# Mutational analysis of a minibinder against a Natronococcus CBS-domain protein

A binder that covers a mixed surface of hydrophobic and charged side chains must bury the former while leaving the latter either paired or in water. This is the problem posed by a largely helical site on a putative signal transduction protein with CBS domains from Natronococcus.

Target sequence: MSYPIRVADVMSAPVVTAAPNETVADAAGILLEEDINSVVIVEADEVDEVHKVVGIATGTDLIRALDRSESPREKLLADVMSAPVATTDPAAELKDALETMHDHGVARLVVVEDDRLVGLVSTDDVIRYAPQVFHRRTLATGYESRPQYRARQETEYEHADWTFECSTVSADGLSVGDRAEFSKTISEADVRSFATASGDTNRLHLDERYAGETRFGRRIVHGTLVSGLISAALARLPGVTIYVSQDLAFLAPLDLGERVTAVCEIVGEIGDRKFELTTDVLDSDGERVLEGEATVLVDDEPETATVEVEAIA

Starting 63-residue minibinder: RDLRERLMRFKERVREHFPDEEVLEFFIILVRVLKRQNDSEEFEEILKFFERVKEKRKKRKKR

Predicted complex (target, then binder):
């Protein structure tokens, strides 16, 4: 069964707020300083110190204020904000939150738990995680297999524990929709070797007693070691793969000894031989522990890569 | 702008792969939200495309 995506999984927190008696100029400054597109308007109750959400002001709201008056910068947020505010809760399913946005004609919801502001979720947040929704369902519901490339499987550097699968859309090379998966177990030996190779000797990864006293309660794998499986998957694509860039988000800790799978899918072709991919790593239960996007260059394989194939014919 | 590009890339993936109905419904509602906020011909075309794919899935199931 696939795991539903909750509002809490994608929402922005903590939320930047302002008071209704602050000005359009104040809000514009906040949006620029914090590099955000909206601010939630709250009133403080001086008796109980409870902050009640009373509105939201977006960049669009501020632009409209500029269009309407002699002194638009000095107008109060109470006069330009959107109210009443549409809300959701952090446990809500993301699809249901989208339906609430649709029904209220809004692009974002204030996230409230027990009458307290806990977050903000927007269509921008949702679309940022849209590739993960596609990947999760495709993996869970059966993606049709395509012929796999057989290059590089039995080099002197491979281990029997490792598995690799590649699905291609076209026989003519890499294209949008091509997918690569690489799996291995991350052992204690791997963690020790990575600590030595990288210099990351944080006791959280190496010292069971120390790690037992942390919020994790046990040793966990280096996040950067886990991301190395993305590189392993990309390296096994047909051609010579060269990393250009990689964005990563670390979503959950991983235990030593767990089997993990990197899943990479081509989602864009940016130019000659340059591809954009989604890059995820899943734990043994299929839950995402790492997500991201990469850009790679793919050069033609050298002639040595094809010599053994000719000998077999 | 970035949003539109992401949706167009996803549209092409859907053309080549038939995602399940739940995934299609998720993206249909997302595009409806976006269209209500900024009613562009591009969002309308994307919505019509996803709905056509959904209709094709229904016809395949009838067999």
């Amino acid at each position: 069964m696939s795991y539903p995506i909750r509002v809490a999984d994608v929402m922005s927190a903590p939320v930047v707020t302002a008071a209704p008696n602050e000005t359009v100029a104040d809000a514009a400054g906040i949006l620029l300083e914090e590099d955000i597109n909206s601010v939630v308007i709250v009133e403080a109750d001086e008796v109980d110190e409870v902050h009640k959400v009373v509105g939201i002001a977006t960049g669009t709201d501020l632009i409209r204020a500029l269009d309407r008056s002699e002194s638009p910068r000095e107008k109060l947020l109470a006069d330009v904000m959107s109210a009443p505010v549409a809300t959701t809760d952090p446990a809500a399913e993301l699809k249901d939150a989208l339906e609430t946005m649709h029904d209220h004609g809004v692009a974002r919801l204030v996230v409230v738990e027990d009458d307290r502001l806990v977050g903000l979720v927007s269509t921008d947040d949702v679309i940022r995680y849209a590739p993960q929704v596609f990947h999760r369902r495709t993996l869970a519901t059966g993606y049709e297999s395509r012929p796999q490339y057989r290059a590089r499987q039995e080099t002197e550097y491979e281990h029997a524990d490792w598995t690799f699968e590649c699905s291609t859309v076209s026989a003519d090379g890499l294209s949008v929709g091509d997918r690569a998966e690489f799996s291995k177990t991350i052992s204690e030996a791997d963690v020790r070797s990575f600590a030595t190779a990288s210099g990351d000797t944080n006791r959280l990864h190496l010292d069971e007693r120390y790690a037992g006293e942390t919020r994790f309660g046990r040793r966990i794998v280096h996040g950067t070691l886990v991301s190395g499986l993305i590189s392993a998957a990309l390296a096994r694509l047909p051609g010579v793969t060269i990393y250009v860039s990689q964005d990563l988000a670390f979503l959950a800790p991983l235990d030593l000894g767990e089997r993990v799978t990197a899943v990479c899918e081509i989602v864009g072709e940016i130019g000659d031989r340059k591809f954009e991919l989604t890059t995820d790593v899943l734990d043994s239960d299929g839950e995402r522990v790492l997500e991201g996007e990469a850009t790679v260059l793919v050069d033609d394989e050298p002639e040595t890569a094809t010599v053994e194939v000719e000998a077999i014919a | 702008r970035d949003l539109r590009e992401r949706l167009m890339r996803f549209k092409e993936r859907v053309r080549e792969h038939f995602p399940d109905e739940e995934v299609l419904e998720f993206f249909i509602i997302l595009v409806r939200v976006l269209k209500r906020q900024n009613d562009s011909e591009e969002f309308e075309e994307i919505l019509k495309f996803f709905e056509r794919v959904k209709e094709k899935r229904k016809k395949r199931k009838k067999r």

All structures and outcomes described here are predictions from structural modelling, plausible but not verified by experiment. Each round mutates the best design so far, called the parent, and is judged against it.

## Round 1: E22Y

E22Y, in binder helix 2, is computed to be favorable and is carried forward. The starting design cannot be placed reliably on the target, whereas Tyr22 rests against target Ser2 and Lys95. An aromatic ring may cover the hydrocarbon stem of that lysine better than glutamate can.

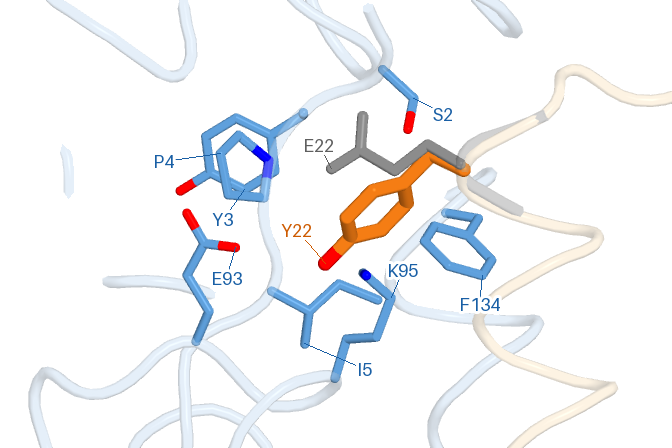
E22Y near target Ser2, Lys95 and Phe134, with the old side chain gray, the new one orange and target residues blue. Only one of the repeated predictions is pictured each time, with dashes for its possible hydrogen bonds; the description keeps to bonds found in a majority of the models.

## Round 2: K11R

K11R, in helix 1, leaves predicted binding about the same, and the parent stays. Neither side chain engages the target consistently. Binder Arg1 and Arg6 gain salt bridges to target Asp285 without evident benefit.

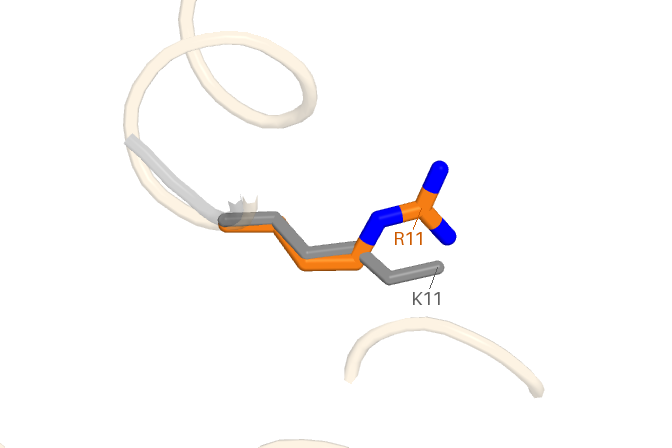
K11R, with no target residue near enough to draw.

## Round 3: R32N

R32N, in helix 2, is a predicted loss and is discarded. Both residues only graze target His102, but binder Ile29 trades its contact with that histidine for target Lys95, suggesting an indirect cost.

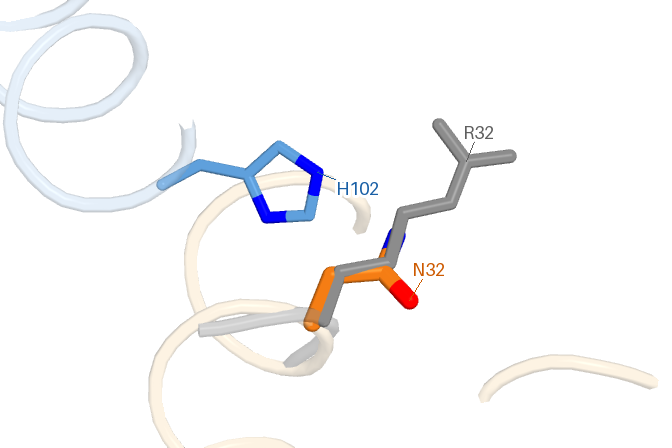
R32N beside target His102.

## Round 4: P19Q

With P19Q, predicted affinity rises sharply, and the variant becomes the parent. This loop position lacks a lasting target contact before and after. Elsewhere, binder Arg13 and Val14 settle against target Pro131 and binder Arg6 pairs with target Asp124, while binder Leu3 leaves target Ile127. Removing proline's backbone constraint may let helix 1 sit better.

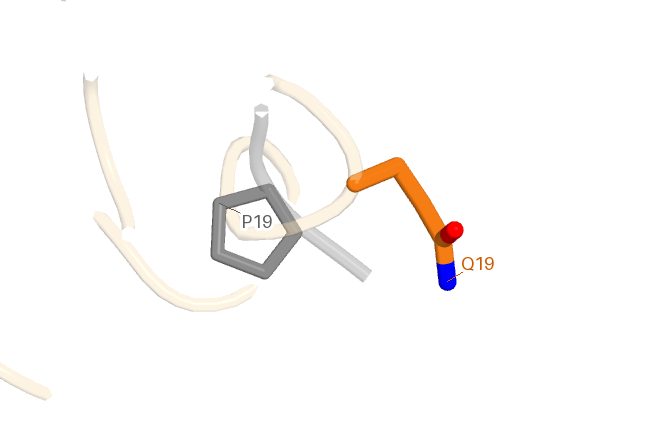
P19Q, with no target residue within drawing range.

## Round 5: E16M

E16M, in helix 1, is computed to be neutral and is not kept. Glutamate brushes target His135, and methionine brushes both His135 and Glu265, probably burying little surface. Some contacts elsewhere lapse, including the salt bridge from binder Arg9 to target Asp285.

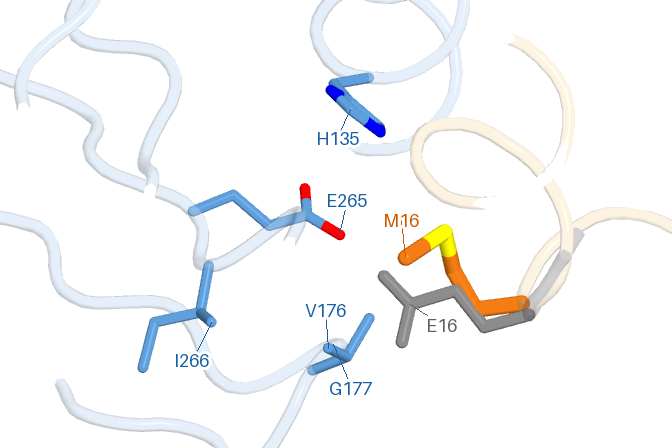
E16M near target His135 and Glu265.

## Round 6: L7E

L7E, in helix 1, is predicted to diminish binding severely and is rejected. Leu7 has no persistent target contact in this parent, yet the variant no longer docks reliably. Lost direct contacts cannot explain this; the charge may disrupt hydrophobic packing that positions the helix.

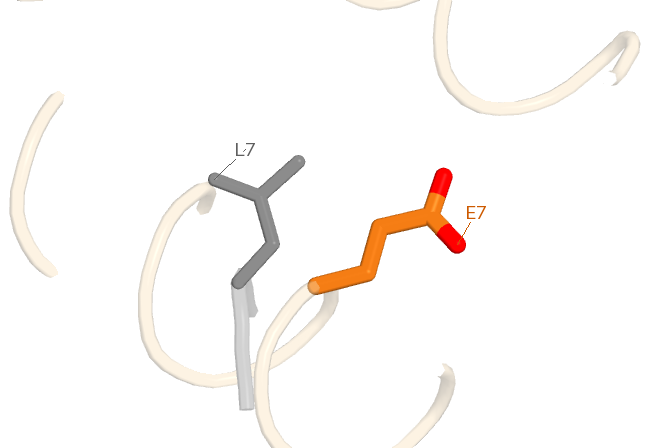
L7E, with no target residue close enough to show.

## Round 7: R13D

The charge reversal R13D, in helix 1, makes no clear difference to predicted affinity, so the parent stands. Aspartate keeps the contact with target Pro131 but loses arginine's salt bridge and backbone hydrogen bond to target Asp285. Either these bonds contribute little, or new contacts compensate, such as binder Asp20 pairing with target Arg137.

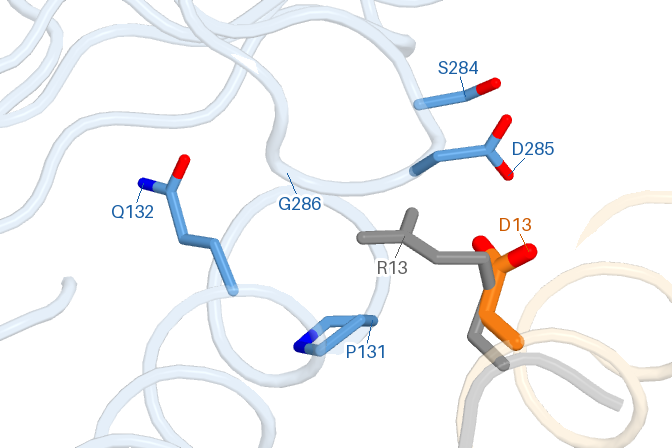
R13D near target Pro131 and Asp285.

## Round 8: R13L, F49Y and K56E

Together, R13L, F49Y and K56E give a predicted gain, and all three pass into the parent. Leu13 gives up arginine's bonds to target Asp285 and lies against target Pro131 and Leu139, a plausible nonpolar match. Positions 49 and 56, in helix 3, show no stable target contact in either design. Binder Arg6 also gains a hydrogen bond to the backbone of target Arg128 while losing its salt bridge to target Asp124. No single mutation can be credited, since none is tested alone.

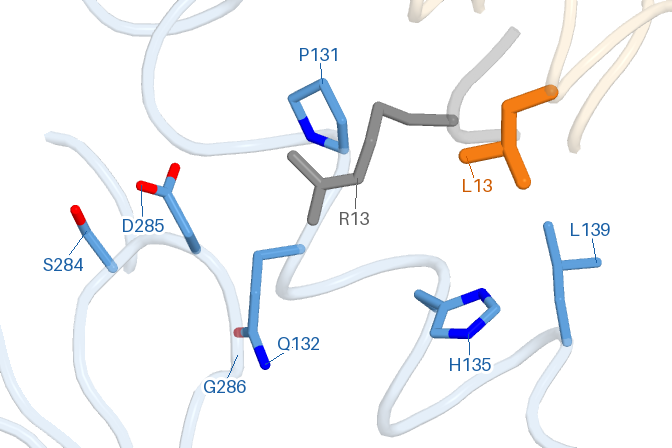
R13L near target Pro131, Leu139 and Asp285.

## Round 9: R36Q

Predicted binding holds level with R36Q, in helix 2, which is not adopted. Both side chains hydrogen-bond to the backbone of target His102, while packing moves from target Gly105 to His102. A neutral donor apparently serves as well as a charged one.

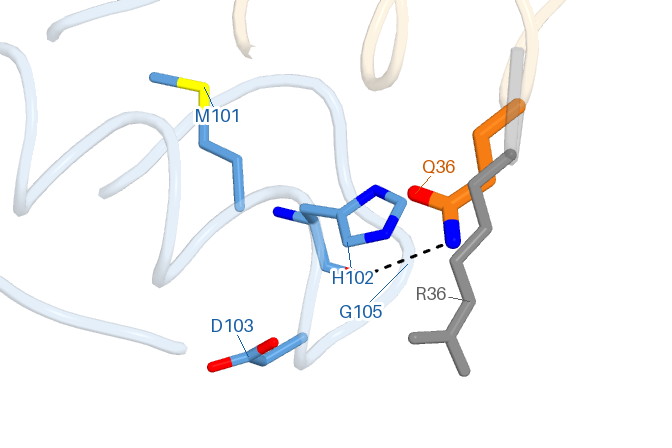
R36Q beside target His102 and Gly105.

## Round 10: R6K

R6K, in helix 1, yields a comparable predicted binder, and Arg6 stays. Lysine preserves the salt bridge to target Asp285 and the packing against target Arg128. It loses the hydrogen bond to that arginine's backbone but also avoids a close approach of positive charges, effects that may cancel.

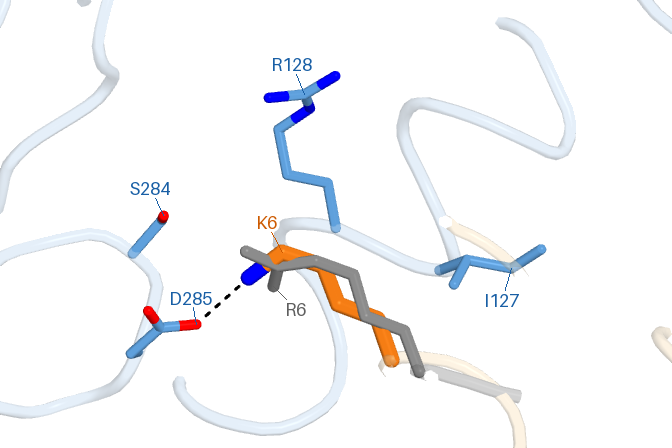
R6K near target Arg128 and Asp285.

## Round 11: H17Y

H17Y, in helix 1, brings neither a predicted gain nor a loss and is set aside. Histidine contacts target Leu139, whereas tyrosine contacts target His135, apparently an even exchange along the same target helix.

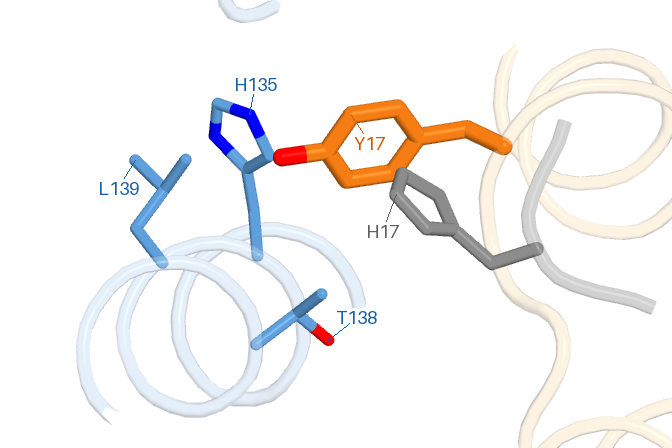
H17Y near target His135, Thr138 and Leu139.

## Round 12: K11R

On the current parent, K11R is again computed to be neutral and is not retained. As before, neither basic residue holds a contact with the target.

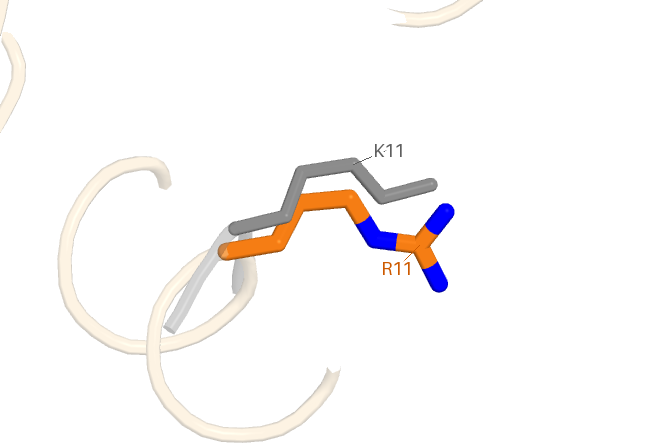
K11R, with no target residue in drawing range.

## Round 13: M8R

M8R, in helix 1, leaves predicted affinity essentially unchanged, and the parent remains. Neither side chain makes a sustained target contact, which may be why the added charge is tolerated.

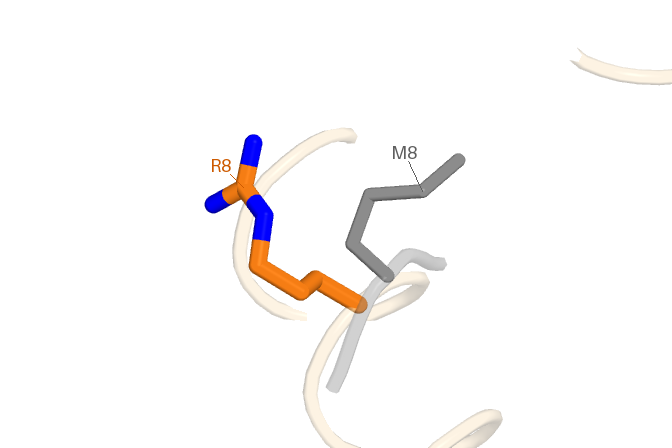
M8R, with no target residue near enough to appear.

## Round 14: F27M

F27M, in helix 2, produces a poorer predicted binder and is dropped. Target contacts do not explain this: neither residue has a consistent one, and binder Arg9 even regains its salt bridge to target Asp285. The phenyl ring may support the binder's own core.

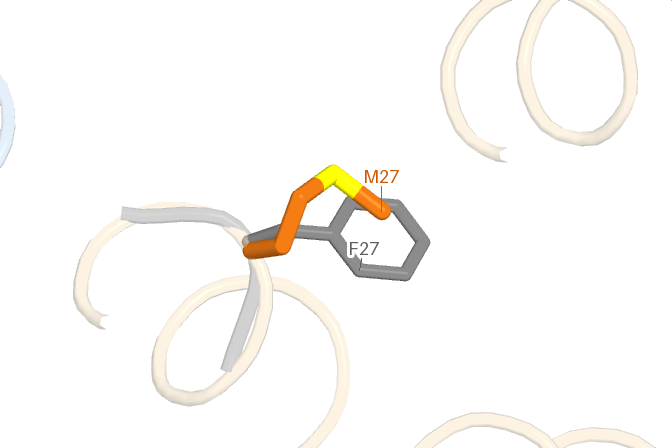
F27M, with no target residue close enough to draw.

## Round 15: L3E

Predicted affinity falls with L3E, in helix 1, so Leu3 is retained. Leucine nestles against target Asp124, Ile127 and Arg128, whereas glutamate loses this packing and brings a negative charge near Asp124. The binder shifts, and its Arg6 loses bonds to target Arg128 and Asp285. Repulsion and lost packing probably both contribute.

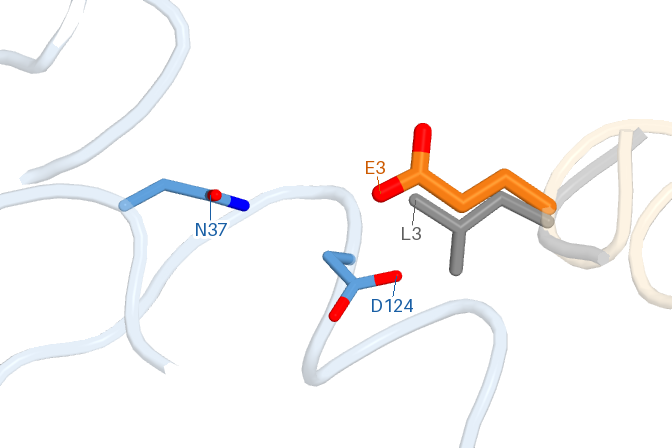
L3E near target Asn37 and Asp124.

## Round 16: L3F

L3F is computed to be about as favorable as the parent and does not replace it. Of leucine's three target partners, phenylalanine keeps only Ile127, which binder Leu30 now also contacts. Set beside L3E, this suggests that nonpolar character matters more here than exact shape.

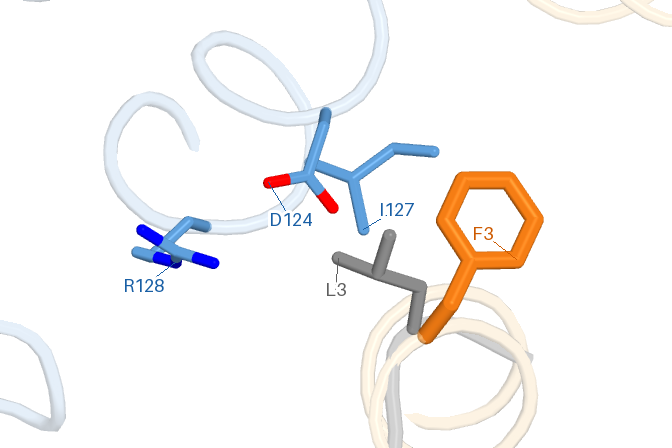
L3F near target Asp124, Ile127 and Arg128.

## The design with P19Q, E22Y, R13L, F49Y and K56E

The best design overall is that of round 8, a far better predicted binder than the start, with a confidently modelled interface.

Final sequence: RDLRERLMRFKELVREHFQDEYVLEFFIILVRVLKRQNDSEEFEEILKYFERVKEERKKRKKR

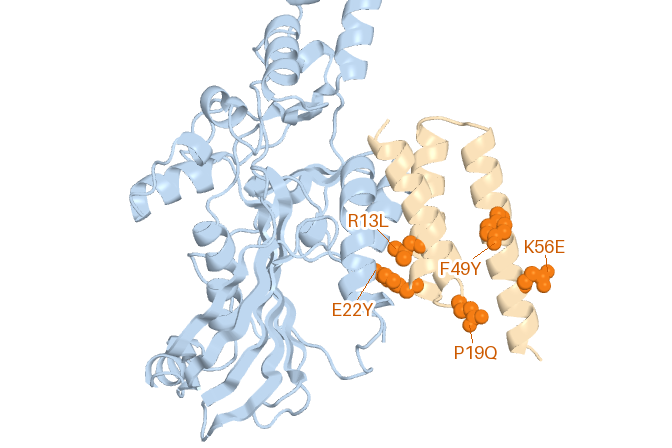
The final complex, with the target pale blue, the binder pale orange and side chains that differ from the start as orange spheres.

The predictions favor a hydrophobic face built from two helices, although many of its positions are never mutated and their roles rest on modelled contacts alone. On binder helix 2, Phe26 sits among target Leu94, Leu98, Val126, Ala130 and Phe134. Binder Ile29, Leu30, Val33 and Leu34 extend this face over target Leu98, His102, Thr123 and Ile127. Tyrosine is preferred to glutamate at binder position 22, beside target Lys95 and Phe134. On binder helix 1, Leu3 and Leu7 meet target Ile127, while binder Phe10 and Leu13 cover target Pro131.

Polar contacts border this face. Binder Asp2, Arg6 and Glu25 pair with target Arg128, Asp285 and Lys95, respectively, and binder Arg36 and Gln37 hydrogen-bond to the target backbone. Arginine or lysine suits position 6, and arginine or glutamine suits position 36, but an extra salt bridge does not guarantee a predicted gain.

Residues with little or no target contact also matter: the predictions prefer glutamine to proline at binder position 19, phenylalanine to methionine at 27, and arginine to asparagine at 32. They favor keeping binder positions 3 and 7 nonpolar and avoiding glutamate at both, especially at position 7.